Side-chain replacements in a minibinder against a Roseovarius SCP domain-containing protein

The starting design was an 82-residue minibinder that laid its third strand along a strand of the target, an SCP domain-containing protein from Roseovarius, with two helices covering the neighbouring surface. Nothing was measured: all structures and binding outcomes are computational predictions.

Target: MILATTLLLAACGGGGIGPGPQESVVRAGPISHIPGDLSRQALDAVNSYRAQYSQPLLRTNGRLAAAAASHAADMAATDGLSHTGSDGGDVADRARAAGYDYCFIAENIAQGPQDIPEALAGWMASPGHRQNMLNPRAREMALAQRGAYWVMVLGERGC

Starting binder: MKKKKFKIEIDEEGKRMKIINPDGEEAFVYYKSLEIHVNTVRILLEHLYPRRDSPENRQFIKELEKNLKKLEKKLKKLKAKQ

This is the structural model for those sequences.
Amino acid sequence: MILATTLLLAACGGGGIGPGPQESVVRAGPISHIPGDLSRQALDAVNSYRAQYSQPLLRTNGRLAAAAASHAADMAATDGLSHTGSDGGDVADRARAAGYDYCFIAENIAQGPQDIPEALAGWMASPGHRQNMLNPRAREMALAQRGAYWVMVLGERGC
Amino acid sequence: MKKKKFKIEIDEEGKRMKIINPDGEEAFVYYKSLEIHVNTVRILLEHLYPRRDSPENRQFIKELEKNLKKLEKKLKKLKAKQ
């Protein structure tokens, strides 16, 4: 089993919040790389679903990506599918830890999809998960994967 | 036409909504306050009513309406304690 991972401290990307003033705060331009983050690759497909239901389109958000990637990594490390992390925290706690001041926050998880289209189709076939993907209040999203585990987070800020 | 049944559960404070599909998978939504939760469910219903020709949306609407009644009761009870 090779979930080879150097869980990089990709928290919050872009912020340059690396541990102290290390040389490893690399500037490959304003590219943030969070291990397991699939948000940009999924955005057009998610927005295609939302447009079909006349919902506002979403943007990606790096704080949500950090929260989603953290939980996907935790589920892969524990080999367990749960909204509750190994530290006892829920998506609300992870969003706050990432600095996302939510008005609402929603989470879909899955075990087993092999690619983005399969994960999204699976959630769209499930009424509760579909409601989260199509929520008219949502403005931002992230999608992350580690091993067999997938996490989508949707949210709104500024209330 | 495939009919799917789900449940909505809310926590004691009325800040968490759990949406459970028939096969047991769960979707979570958290709200900053009970008042935001009430207002959000009303917004959801406003968006779903024009689309109620879908059997799934009709079932969702029914569950959300039951949830709204519970939340409004919680809000009323909370205010009466003051």

Binder F28, Y30 and K32 made backbone hydrogen bonds with target E107, I105 and C103. Binder A27 sat against target G128 and H129, while the binder's first helix lay over target Q131, P136 and R137. Below, "the parent" means the best design at the time.

1. With Y30F and L44M, predicted association was strongly favored over the starting design. Binder position 30 lost its hydrogen bond to target D90 but kept its ring against D90, V91, A92, Y102 and I105. In the first helix, methionine touched target Q131 and P136, as leucine had. These contacts neither explain the gain nor assign it to one replacement. Both were carried forward.

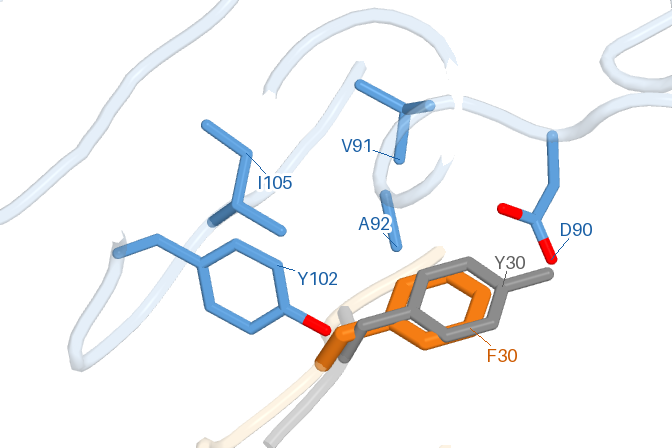
Y30F beside target D90, V91, A92, Y102 and I105, with the old side chain gray, the new one orange and target residues blue. Only one of the repeated predictions is pictured each time, with dashes for its possible hydrogen bonds; the discussion ignores those that don't recur across predictions.

2. Modeling suggested that, upon V29P and N57M, the binder lost much of its affinity. No reliable pose emerged. Binder V29 had rested on target F104 and A106, whereas N57 only grazed target R130. I suspect proline distorted the pairing strand, though it was not tested alone.

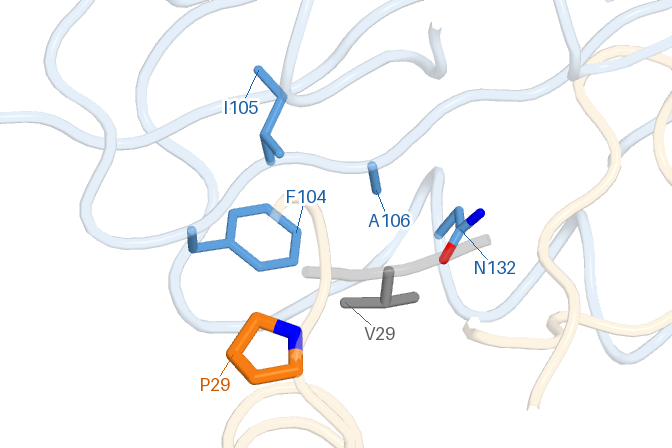
V29P overlaid on the parent's pose, near target F104, I105 and A106.

3. The way I read the prediction, F6Y with N21Y was a large loss for binding. Loop position 6 still touched target P127. On the binder's second strand, N21 had hydrogen-bonded to target S126 and the G128 backbone; tyrosine instead leaned on G128 and H129 and bonded to the H129 backbone. Its ring may have been too bulky for the start of this target helix.

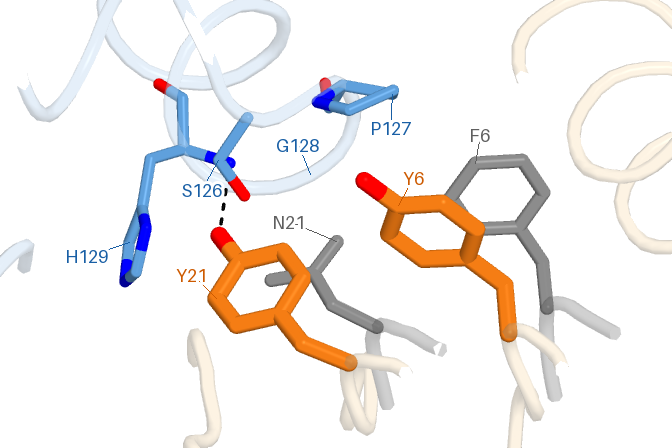
N21Y and F6Y around target S126, P127, G128 and H129.

4. The E26F/F60Y variant's predicted engagement faded sharply, and it could not be placed with confidence. Binder E26 had bonded through its backbone to target H83 and H129, and F60, in the second helix, had touched target Q131. Neither contact identifies which replacement did the damage.

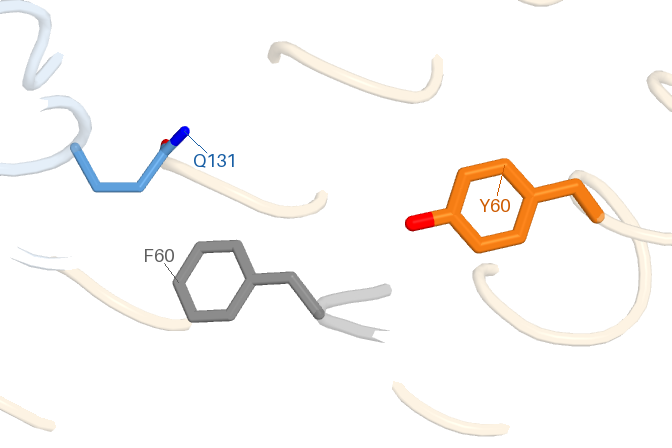
F60Y overlaid on the parent's pose, beside target Q131.

5. The binder with N21Y alone was a much weaker predicted hit than the parent. The arrangement that bonded asparagine to target S126 and G128 gave way to an uncertain pose. This replacement could therefore account for the loss in round 3.

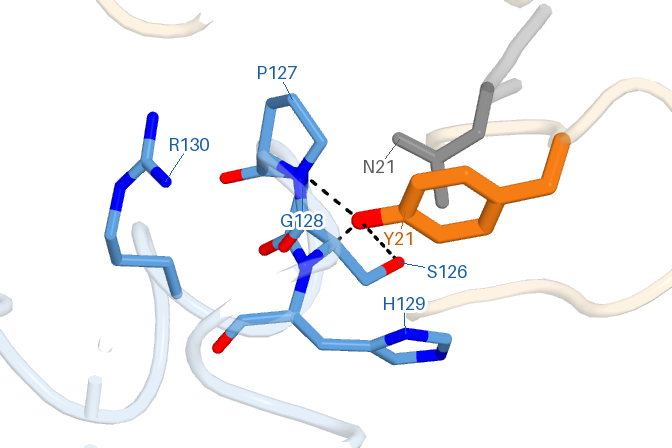
N21Y near target residues S126 through R130.

6. The modeled complex suggested that F30Y with I36L left binding about unchanged, so the parent stayed. Tyrosine regained its hydrogen bond to target D90 but lost touch with V91. Binder position 36, in the first helix, traded target C159 for C103 and kept R137. Unless the replacements offset each other, that hydroxyl mattered little.

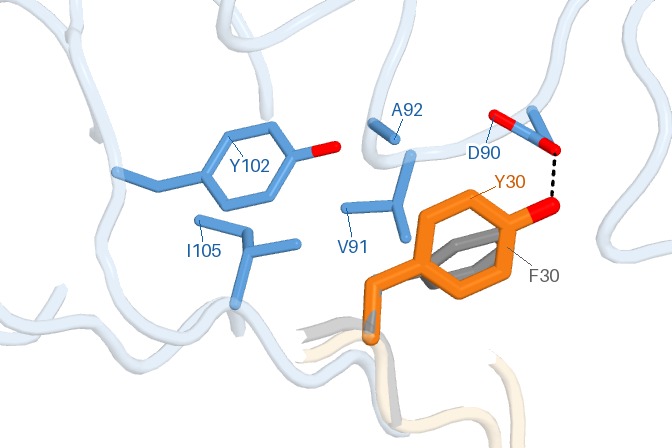
F30Y among target D90, V91, A92, Y102 and I105.

7. For the binder carrying F30A, computed association was strongly favored over the parent. Alanine gave up all the ring's contacts, keeping only the backbone bond to target I105. Meanwhile, binder R16 gained a salt bridge to target D90, and binder F28 reached target D90 and V91. My inference is that the ring had obstructed better interactions by its neighbours. This became the parent.

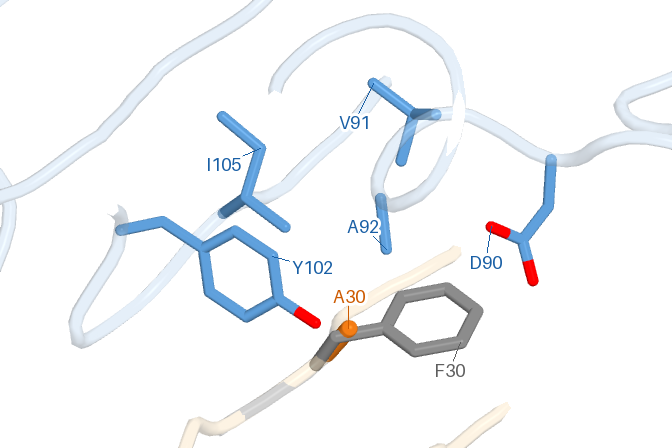
F30A facing target D90, V91, A92, Y102 and I105.

8. Upon E25L and A27H, modeled affinity fell steeply, leaving no dependable pose. Both original binder residues had touched target H129, and A27 also met target G128. Histidine probably needed more room than this close approach offered, although E25L may have contributed.

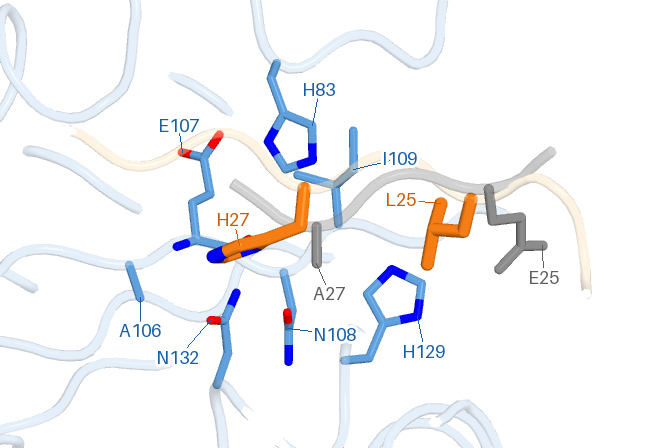
A27H and E25L overlaid on the parent's pose, near target H83, E107, H129 and N132.

9. As I see it, A27K was a major predicted loss for binding. No convincing complex formed in the model. Here position 27 changed alone, supporting the idea that a methyl group fitted against target G128 and H129 where a long, charged chain could not.

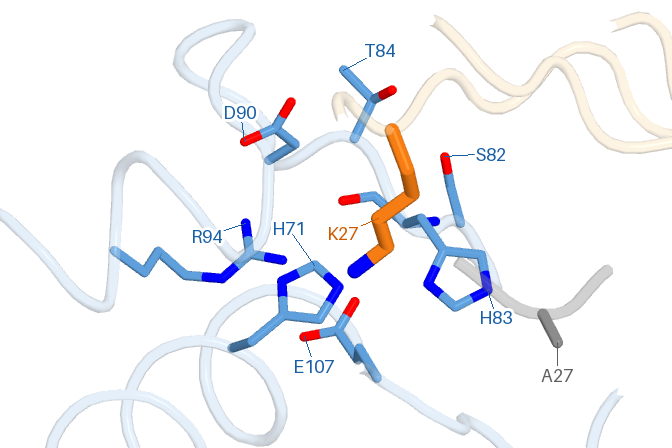
A27K overlaid on the parent's pose, near target H83, D90 and E107.

10. The Y31F/F60M variant's engagement was predicted to intensify. Binder position 31 stayed against target F104 without its hydroxyl, and M60 touched target P127 as well as Q131. Binder I19 also reached target Q131, and binder T40 reached target F104. Flexible methionine and a less polar ring may have allowed a closer fit, but their contributions were not separated. Both joined the parent.

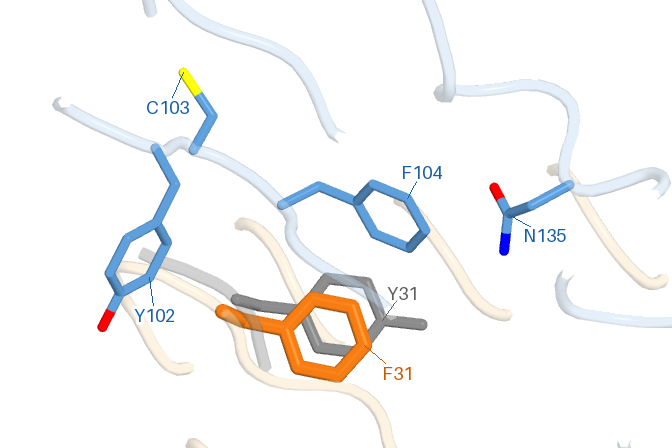
Y31F beside target Y102, C103, F104 and N135.

11. The binder with I36V was a comparable hit to the parent in the prediction. The shorter side chain kept target C103 and let go of C159, suggesting that the latter contact was dispensable. The parent kept isoleucine.

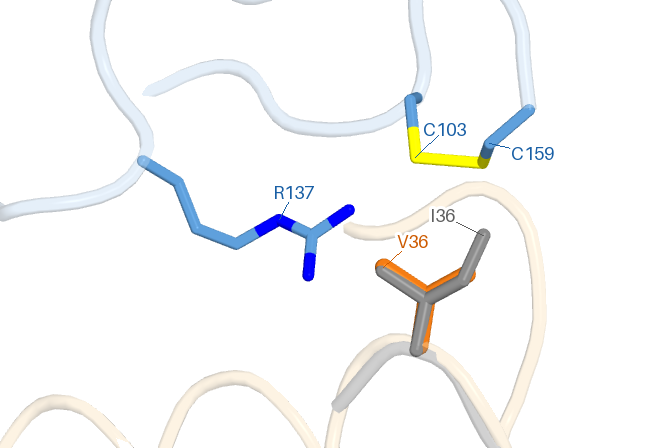
I36V near target C103, R137 and C159.

12. The modeled complex suggested that A30W with T40D greatly loosened binding. Tryptophan covered the patch the earlier rings had occupied, and the contacts that binder R16 and F28 had gained in round 7 disappeared. Binder D40 gave up threonine's contact with target F104 and hydrogen-bonded to N135 instead of R137. This fitted the idea of an obstructing ring, though aspartate could share the blame.

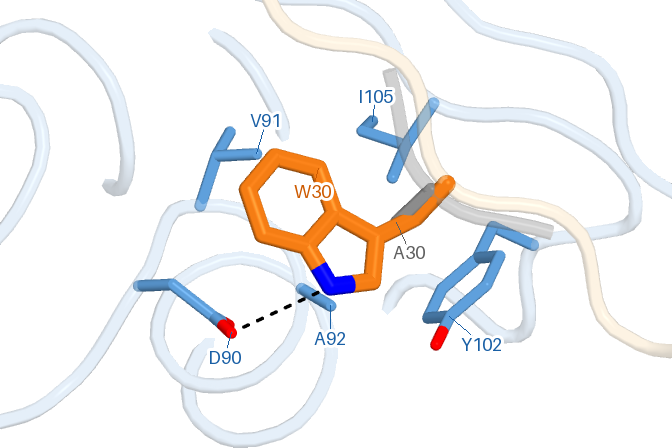
A30W against target D90, V91, A92, Y102 and I105.

13. With M44L and H47F, predicted association was on par with the parent. Binder L44 kept target Q131 but lost P136. Binder F47 gave up histidine's hydrogen bond to target Q55 while adding contacts with Y53 and L134. Gains and losses along the helix may have cancelled, and neither replacement was kept.

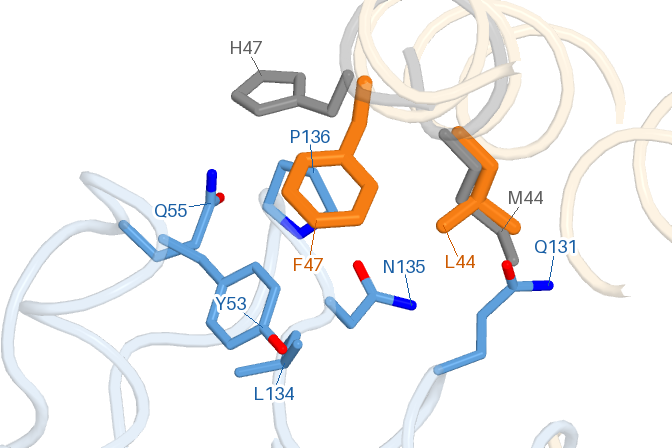
H47F and M44L around target Y53, Q55, Q131, L134 and P136.

14. Modeling suggested that, upon N21S, the binder retained its affinity. Serine made no lasting target contact, so asparagine's bonds to target S126 and G128 appeared expendable. Tyrosine's trouble was therefore more likely its bulk. The parent kept N21.

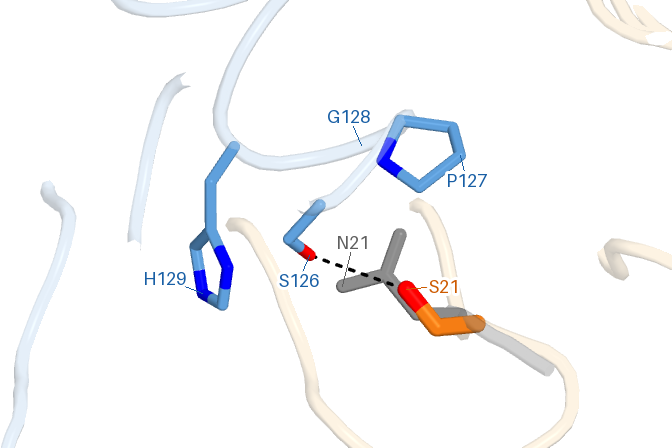
N21S near target S126, P127, G128 and H129.

15. To my eye, F6L with A30I was a non-event for predicted binding. Binder L6 only brushed target P127, and binder T40 lost target F104, but binder P22 picked up P127. Isoleucine contacted target D90, V91, A92 and Y102 without displacing binder R16 or F28, so position 30 apparently tolerated some nonaromatic bulk. The parent was unchanged.

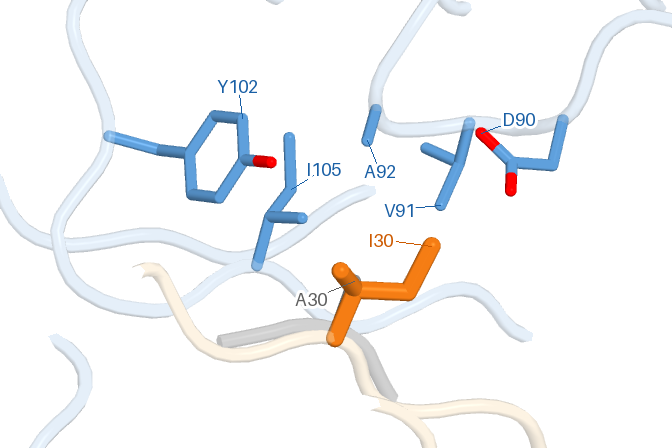
A30I beside target D90, V91, A92, Y102 and I105.

16. The E26Q/A30L variant's engagement was expected to fade. Binder Q26 preserved the backbone bonds to target H83 and H129, and L30 added side-chain contacts with target A92 and I105. However, binder F28 lost its backbone bond to target N132. Leucine's shape may have nudged the strand, but neither replacement was isolated.

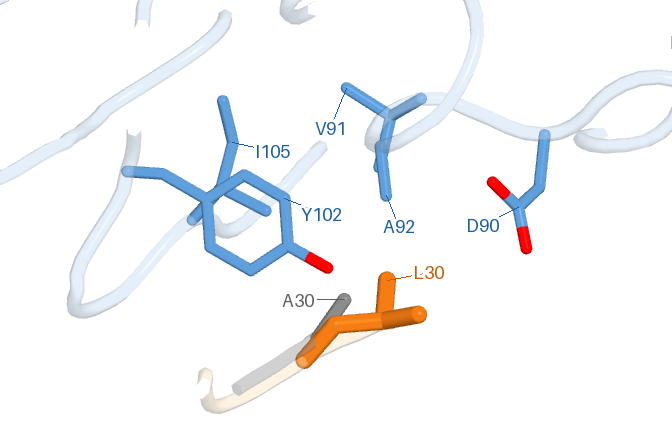
A30L beside target D90, V91, A92, Y102 and I105.

17. The binder with M44H was a far weaker computed hit than the parent. It adopted a different pose, with histidine hydrogen-bonding to target Y49 and touching M124 and A125. A rigid, polar ring presumably suited the original site at target Q131 and P136 less well than methionine or leucine.

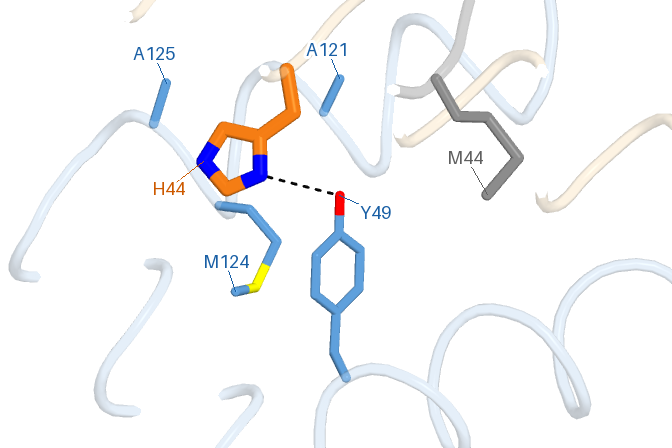
M44H near target Y49, M124 and A125, with the parent overlaid on the variant's pose.

The best design overall came from round 10. It carried Y30A, Y31F, L44M and F60M, had a confidently modeled interface, and was predicted to bind far better than the start.

Final binder: MKKKKFKIEIDEEGKRMKIINPDGEEAFVAFKSLEIHVNTVRIMLEHLYPRRDSPENRQMIKELEKNLKKLEKKLKKLKAKQ

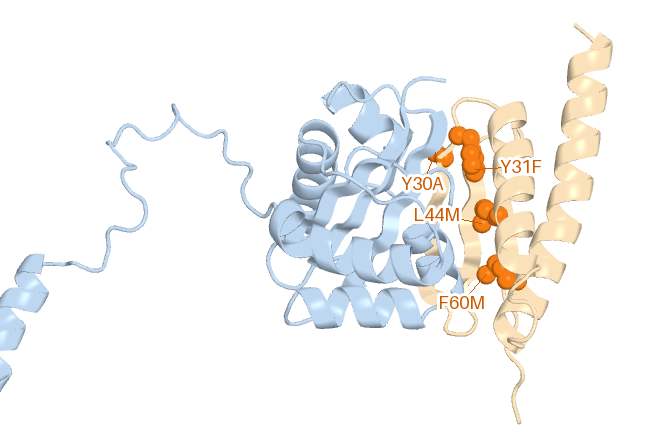
The final complex, with the target pale blue, the binder pale orange and side chains that differ from the start as orange spheres.

Against this target, the predictions favored an intact binder strand, with positions 28, 30 and 32 pairing with target E107, I105 and C103. Along it they favored alanine at 27, valine at 29, phenylalanine at 31, and alanine or possibly isoleucine at 30, leaving binder R16 and F28 access to target D90. In the helices, they favored methionine or possibly leucine at 44, beside target Q131, and the best design had threonine at 40 and methionine at 60. Binder positions 6, 36 and 47 appeared more forgiving.

The clearest things to avoid were tyrosine at 21, lysine at 27, an aromatic ring at 30 and histidine at 44. Proline at 29 and aspartate at 40 were also suspect, though each was tested only alongside another replacement.